Tuning a nanobody against acylphosphatase

The target is acylphosphatase, a small enzyme that hydrolyses acyl phosphates. The site on it has three parts: a loop carrying Q13, G14 and F16 that leads into a helix at F17, R18 and R19; a strand and turn from N36 to G40; and the end of the chain, where K88 and V89 give way to an aromatic-rich tail running from W90 to L97.

Target sequence: MKRLSALVYGKVQGVFFRRNTELIALKLGLTGYVENLKDGSVKVVAEGEEDKLKDLLVWLHKGPENAIVERVSYDFLQATGEFKTFTKVWSKDAFWL

The binder is a nanobody, numbered sequentially along its chain, and it starts as: QVQLQESGGGLVQAGGSLRLSCAASGTTDSINNAGWYRQAPGKERELVAGIDDEELTDYADSVKSRFTISRDNAKNTVYLQMNSLKPEDTAVYYCAARFGGDLKRVYWGQGTQVTVSS

Here is the predicted structure of the unmutated complex.
């Protein structure tokens, strides 16, 4: 069990990127979260089987229909097992004044 | 020129309800994220409720379950439904929002007074 930590850059907020990431991660049996960041990027942290994480990563380079993905920065790390499911999250620090 | 206009404030008795509206104008961009803040005399401005582009929400503990933030993307408007109001909810309420892809710029409304009497 591994961890994918990714940052997705481009026109990726306001296009249901997080909703679609959540749906795909759940279908792949992954746990973790997806979050909008203040710089306009989307952060994805996912844990599960490495081949399923690679499938998610391929999708992150494409995104949903209305997204324009310019770059994905990612690492594979050791899983912690801390997540029970995959969720969309909202970060006060990223989006509050 | 982008503007945010709050409305719906006023004087209400404790236990009552108010609905605040925050309408955006002067832009073709959609609201990305938005929030309601409040400031009572002599206190710092505090976050009350926030909503993002996928309608995830969060609330200050002091208003949780009593207040509901929502949005109408067709009207480019954000709402705050305030139920079971208490005198400690008395403050000027400000709407703040970011638009489209310009996430470094925050726009603020002028504020609307909410006064809750016992």

All structures and binding outcomes here come from prediction, and none has been measured. Each design adds mutations to the template, meaning the best design so far, and is compared with it.

Will the target be bound less tightly after G35D/D53N/E54H? Yes, far less tightly, the prediction says, and no reliable complex emerges. In the template's CDR2, D53 and E54 both form salt bridges with target R18, and E54 also pairs with target K88 and hydrogen-bonds to the backbone of F17, R18 and R19. The start of a helix exposes amide groups that suit a carboxylate, so losing both acids is probably costly, though the new charge at CDR1 position 35 may contribute.

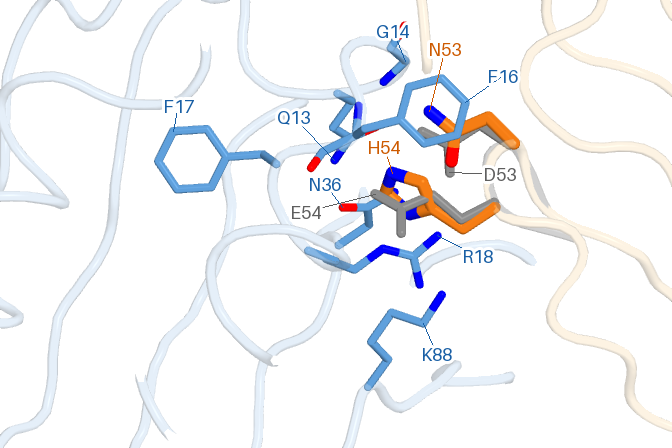
E54H and D53N laid onto the template's pose near target G14, F16, R18 and K88, with old side chains gray, new ones orange and target residues blue. Throughout, dashed lines are the polar contacts of just the one model drawn; a bond that most other predictions lack is treated as absent in the text.

Is the I51Q/E54D/T57P variant a poorer binder than the template? Yes, it is predicted to be much poorer, with no settled placement. Aspartate keeps the charge of binder E54 but is one carbon shorter, and may not reach all the same partners. Binder I51 has no steady target contact and T57 only grazes target W90, but a polar residue and a proline there could distort CDR2.

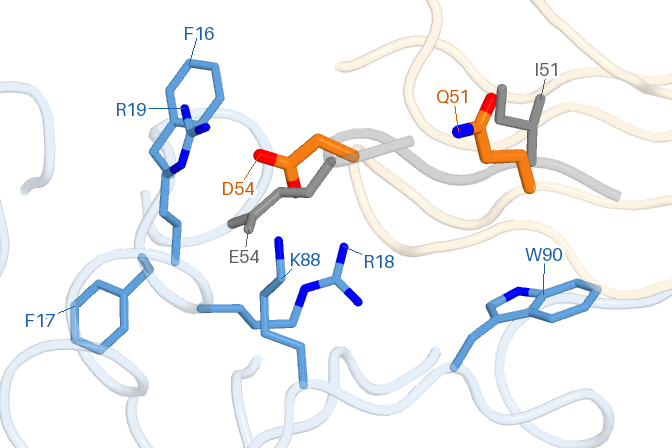
E54D and I51Q laid onto the template's pose beside target F16 to R19, K88 and W90.

Is A34P/G35L/R98I a gain-of-affinity change? No, computed affinity falls sharply, and the binder's position becomes uncertain. Replacing R98 in CDR3 removes a positive charge close to target K38, which might have helped. Binder A34 and G35 make no steady contacts to lose, so the cause may be structural, since proline removes a backbone hydrogen-bond donor where CDR1 enters a strand.

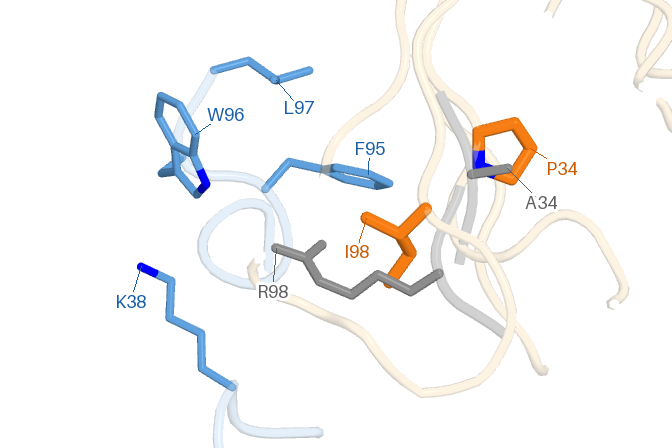
R98I and A34P with target K38, F95, W96 and L97.

Will D52H/E54Q loosen the hold on the target? Yes, greatly, according to the model, which cannot place this binder with confidence. In the template, CDR2 residues D52 and E54 each pair with target R18. Glutamine keeps glutamate's length and histidine is mostly neutral, so the result points toward a need for negative charge, without showing which loss matters more.

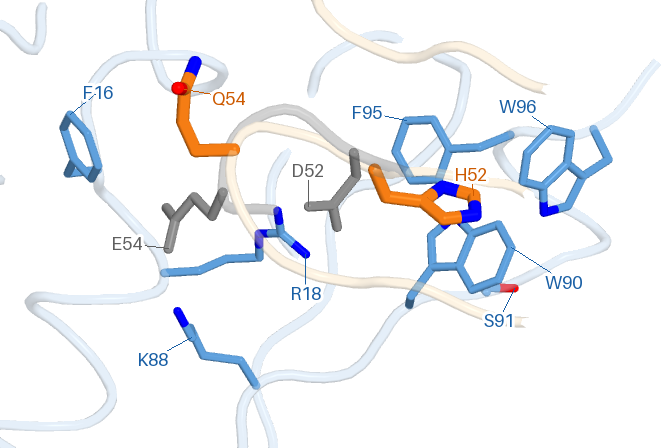
E54Q and D52H laid onto the template's pose near target F16, R18, K88 and W90.

Is the N32Q/E54D variant a poorer binder? Yes, far poorer in prediction, and it lacks a dependable pose. N32 in CDR1 only brushes target Q13, and glutamine is a mild substitute. Suspicion therefore falls on the shortened acid at binder position 54, although it is not tested alone.

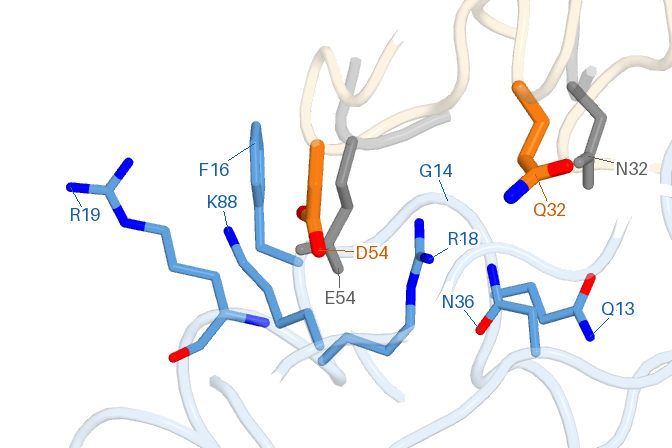
E54D and N32Q with target Q13, F16, R18, R19 and K88.

Does D52Y/D58I bring a gain in affinity? No, predicted affinity drops steeply, leaving no clear binding arrangement. Both of these CDR2 aspartates rest against target W90, where more hydrophobic residues might seem welcome. Tyrosine, however, gives up the salt bridge from binder D52 to target R18, and its ring may crowd the loop.

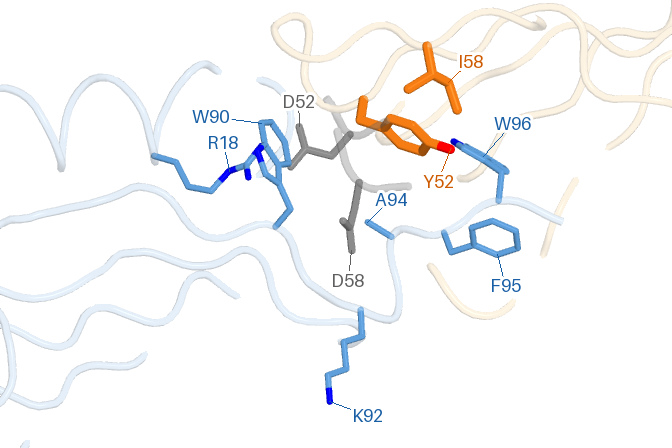
D52Y and D58I with target R18, W90, F95 and W96.

Will the target be held less tightly after E54D/L56Y? Yes, the modelled binding is weaker, and the pose is doubtful. In the template, L56 of CDR2 lies against target K88, V89 and W90. A larger ring may fit poorly there, but the shorter acid at binder position 54 could equally explain the loss.

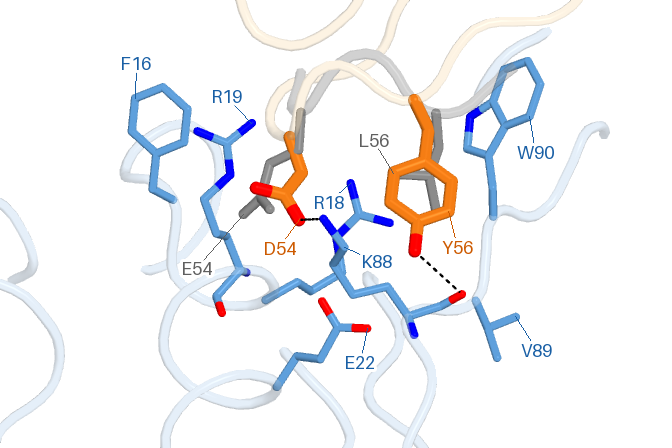
E54D and L56Y with target F16, R18, R19 and K88 to W90.

Is the G35I/G100L variant a poorer binder than the template? No, it is predicted to be better, and it becomes the new template. Neither glycine touched the target steadily. Now I35 in CDR1 packs against target W96 and L97, while L100 in CDR3 covers target Q13 and G14. Binder N33 gains a hydrogen bond to the backbone of target F95, and framework residues Y37 and W108 lose touch with target L97. Filling empty space with nonpolar side chains is the likely benefit, and either mutation could supply it.

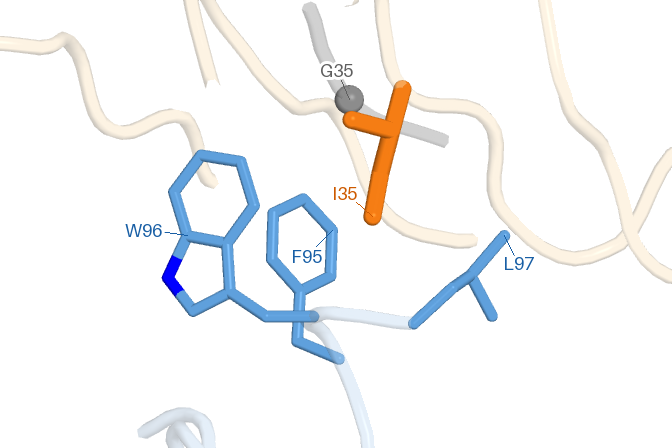
G35I with target F95, W96 and L97.

Is N32R/A34V/D58K a gain-of-affinity change? Yes, computed affinity improves, and all three mutations are carried forward. Binder R32 keeps the hydrogen bond to target Q13 that N32 had formed in the template, and adds a salt bridge to target D93. Binder K58 lies against target W90 and F95, where D58 met W90 and W96, while binder V34 makes no steady contact. The new charge pair may help, but the pose also shifts, bringing binder I35 onto target W90, so the credit cannot be assigned.

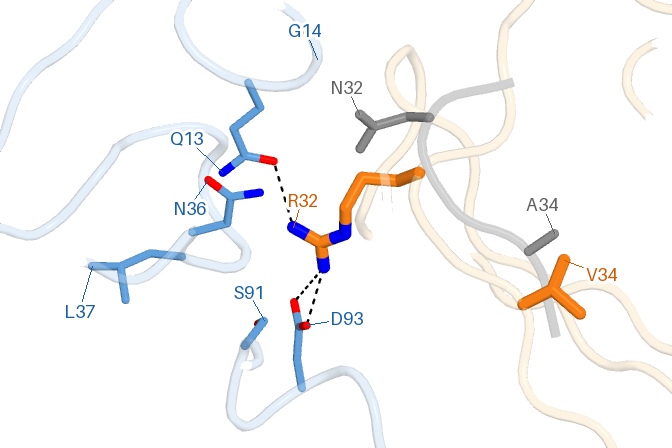
N32R and A34V with target Q13, G14, N36 and D93.

Will the target be bound less tightly after G50D/A97L/L100Q? Yes, much less tightly in the model, and no convincing complex forms. Binder G50 in CDR2 and A97 in CDR3 sit at the edge of contact with target W90 and W96 respectively, and may have no room for a charge or a larger side chain. Glutamine also replaces the nonpolar surface that binder L100 laid over target Q13 and G14.

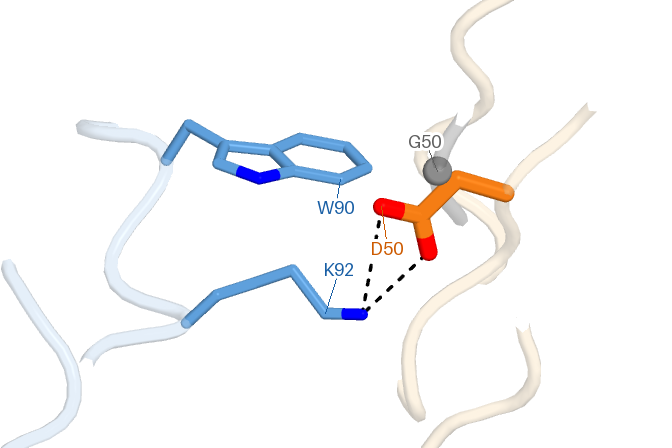
G50D with target W90 and K92.

Is the R32F/I35G variant a poorer binder? Yes, it is expected to be far poorer. Binder F32 touches target G14 but can make neither the hydrogen bond to Q13 nor the salt bridge to D93. At binder position 35, glycine gives up isoleucine's packing against target W90, A94 and W96 and only skims F95. Both polar and hydrophobic contacts go, and either loss could matter.

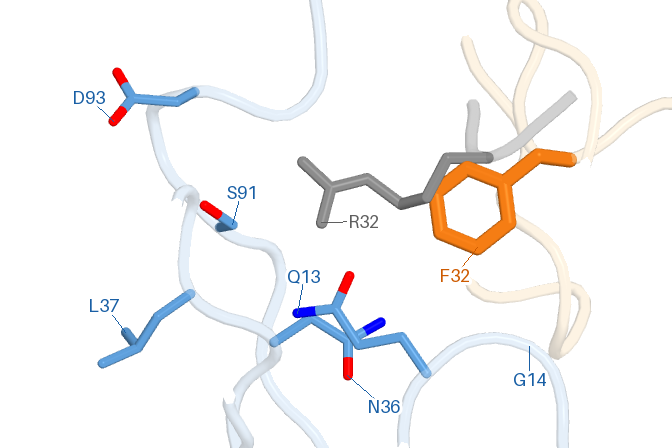
R32F with target Q13, G14, N36 and D93.

Does R32Y/I35G raise affinity? No, it lowers predicted affinity considerably. With its hydroxyl, binder Y32 can hydrogen-bond to target Q13 and N36, yet this does not rescue the design. As with phenylalanine, the salt bridge to target D93 is gone and binder G35 scarcely reaches the tail, so these shared losses are the likelier causes.

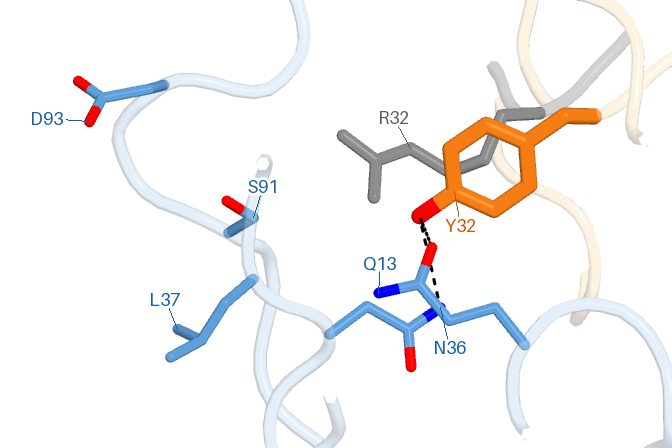
R32Y with target Q13, N36 and D93.

Will the target be held less tightly after T57G/R98S? No, more tightly by prediction, and this design becomes the template. Binder R98 packed against target W96 and hydrogen-bonded to the backbone of D93, but it also sat near the positive K38. The small, neutral S98 touches target L97 instead. Binder R32 now gives up target D93, packs against W96 and hydrogen-bonds to the backbones of K38 and L97. Less repulsion and more room may explain the gain. Binder G57 makes no steady contact, though it could help by changing how CDR2 bends.

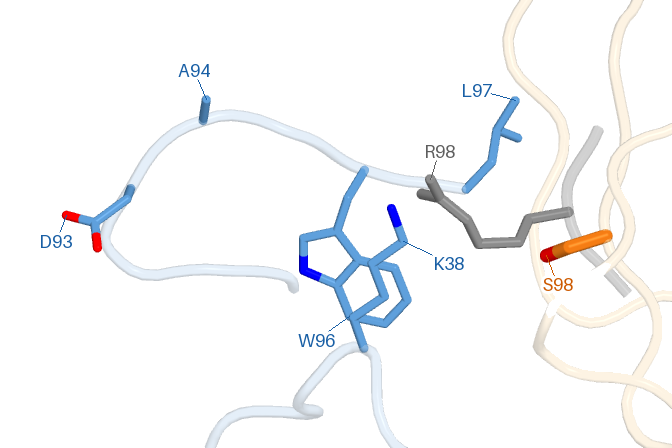
R98S with target K38, D93, W96 and L97.

Is the I35G/K58G variant a poorer binder than the template? Yes, the model makes it much poorer. Binder I35 was packed against target F95, W96 and L97, and K58 against F95, whereas the glycines barely reach the tail. Binder R32 and N33 also lose hydrogen bonds to the tail's backbone. Each return to glycine at position 35 has fared badly, which suggests that isoleucine supports the tail, although another mutation always comes with it.

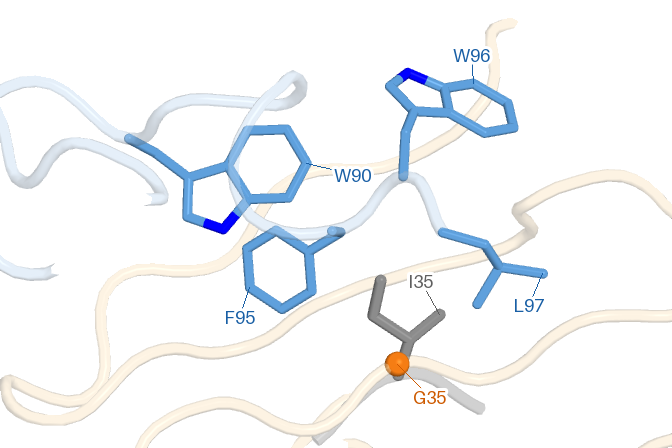
I35G with target W90, F95, W96 and L97.

Is D53V/S98K a gain-of-affinity change? No, computed affinity is greatly reduced, and the pose cannot be trusted. Binder D53 pairs with target R18 and hydrogen-bonds to N36 and the backbone of G14, none of which a valine side chain can do. Lysine at binder position 98 also restores a long, positive side chain where arginine sat near target K38.

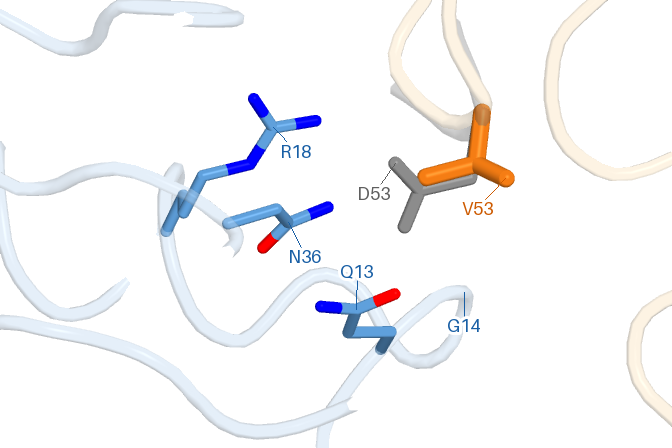
D53V with target Q13, G14, R18 and N36.

Will R32S/E54D/A96V loosen the hold on the target? Yes, the predicted loss is large. The pose shifts, and binder S32 keeps none of arginine's contacts. Binder D54 still reaches target K88 and R19, but loses the salt bridge to R18 and the hydrogen bonds to the backbone of F17 and R18, which supports the idea that aspartate is too short. In CDR3, V96 merely grazes target F95, as A96 did L97.

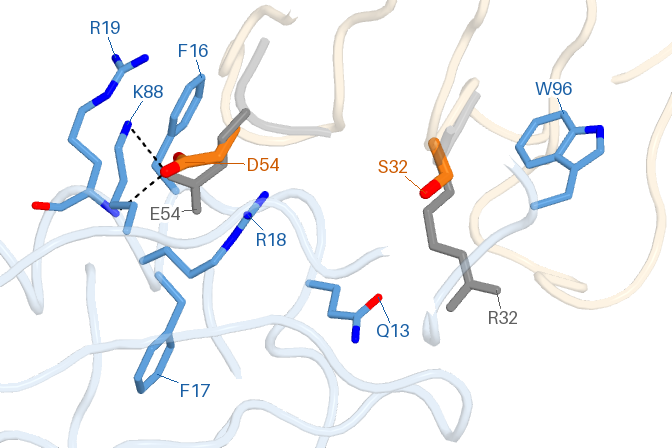
E54D and R32S with target Q13, F16 to R19, K88 and W96.

Is the E54D/L56Y variant of the present template a poorer binder? Yes, far poorer in prediction, again without a credible pose. Binder E54 still grips the start of the target helix in this template, and L56 lies against target V89 and W90. The gains made elsewhere evidently do not make up for altering this pair.

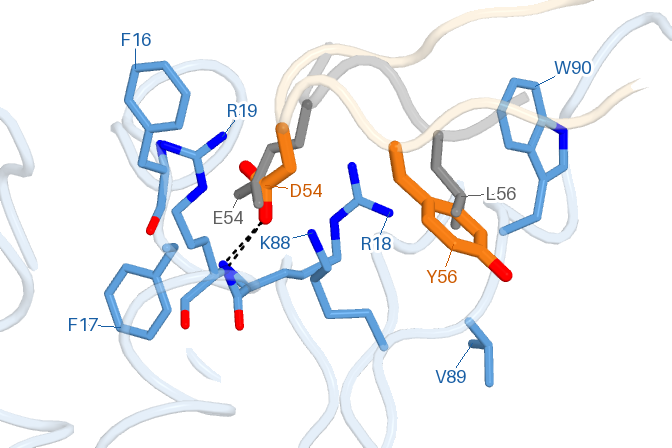
E54D and L56Y with target F16 to R19 and K88 to W90.

The best design overall combines G35I/G100L, N32R/A34V/D58K and T57G/R98S. It is predicted to bind far better than the starting nanobody, with a confidently modelled interface.

Its sequence is: QVQLQESGGGLVQAGGSLRLSCAASGTTDSIRNVIWYRQAPGKERELVAGIDDEELGKYADSVKSRFTISRDNAKNTVYLQMNSLKPEDTAVYYCAASFLGDLKRVYWGQGTQVTVSS

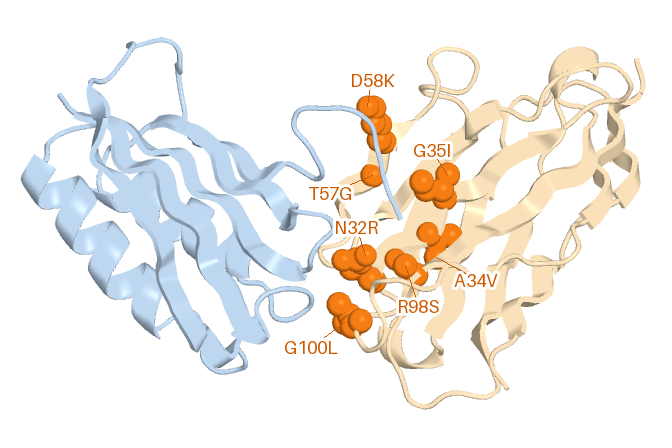
The final complex, with the target pale blue, the binder pale orange and the side chains that differ from the start as orange spheres.

What the predictions favor, above all, is an acidic CDR2 facing target R18. That means aspartates at binder positions 52 and 53, and at 54 a glutamate long enough to reach the helix backbone, R18 and K88 together. Every design that alters one of these acids fares worse, even when the charge is kept.

Around that anchor, they favor nonpolar packing, with binder I35 against target F95, W96 and L97, binder L56 against target V89 and W90, and binder L100 over target Q13 and G14. Binder N33 and K58 add contact with the tail. Arginine suits binder position 32, where it links target Q13 to the backbones of K38 and L97, and a small, neutral serine suits position 98.

The changes to avoid are neutralizing or shortening the CDR2 acids, stripping position 35 back to glycine, and placing a positive charge at 98 near target K38. Prolines at 34 or 57 and larger residues at 50 or 97 are also suspect. Because mutations always come in groups, the evidence supports these combinations more firmly than any single residue.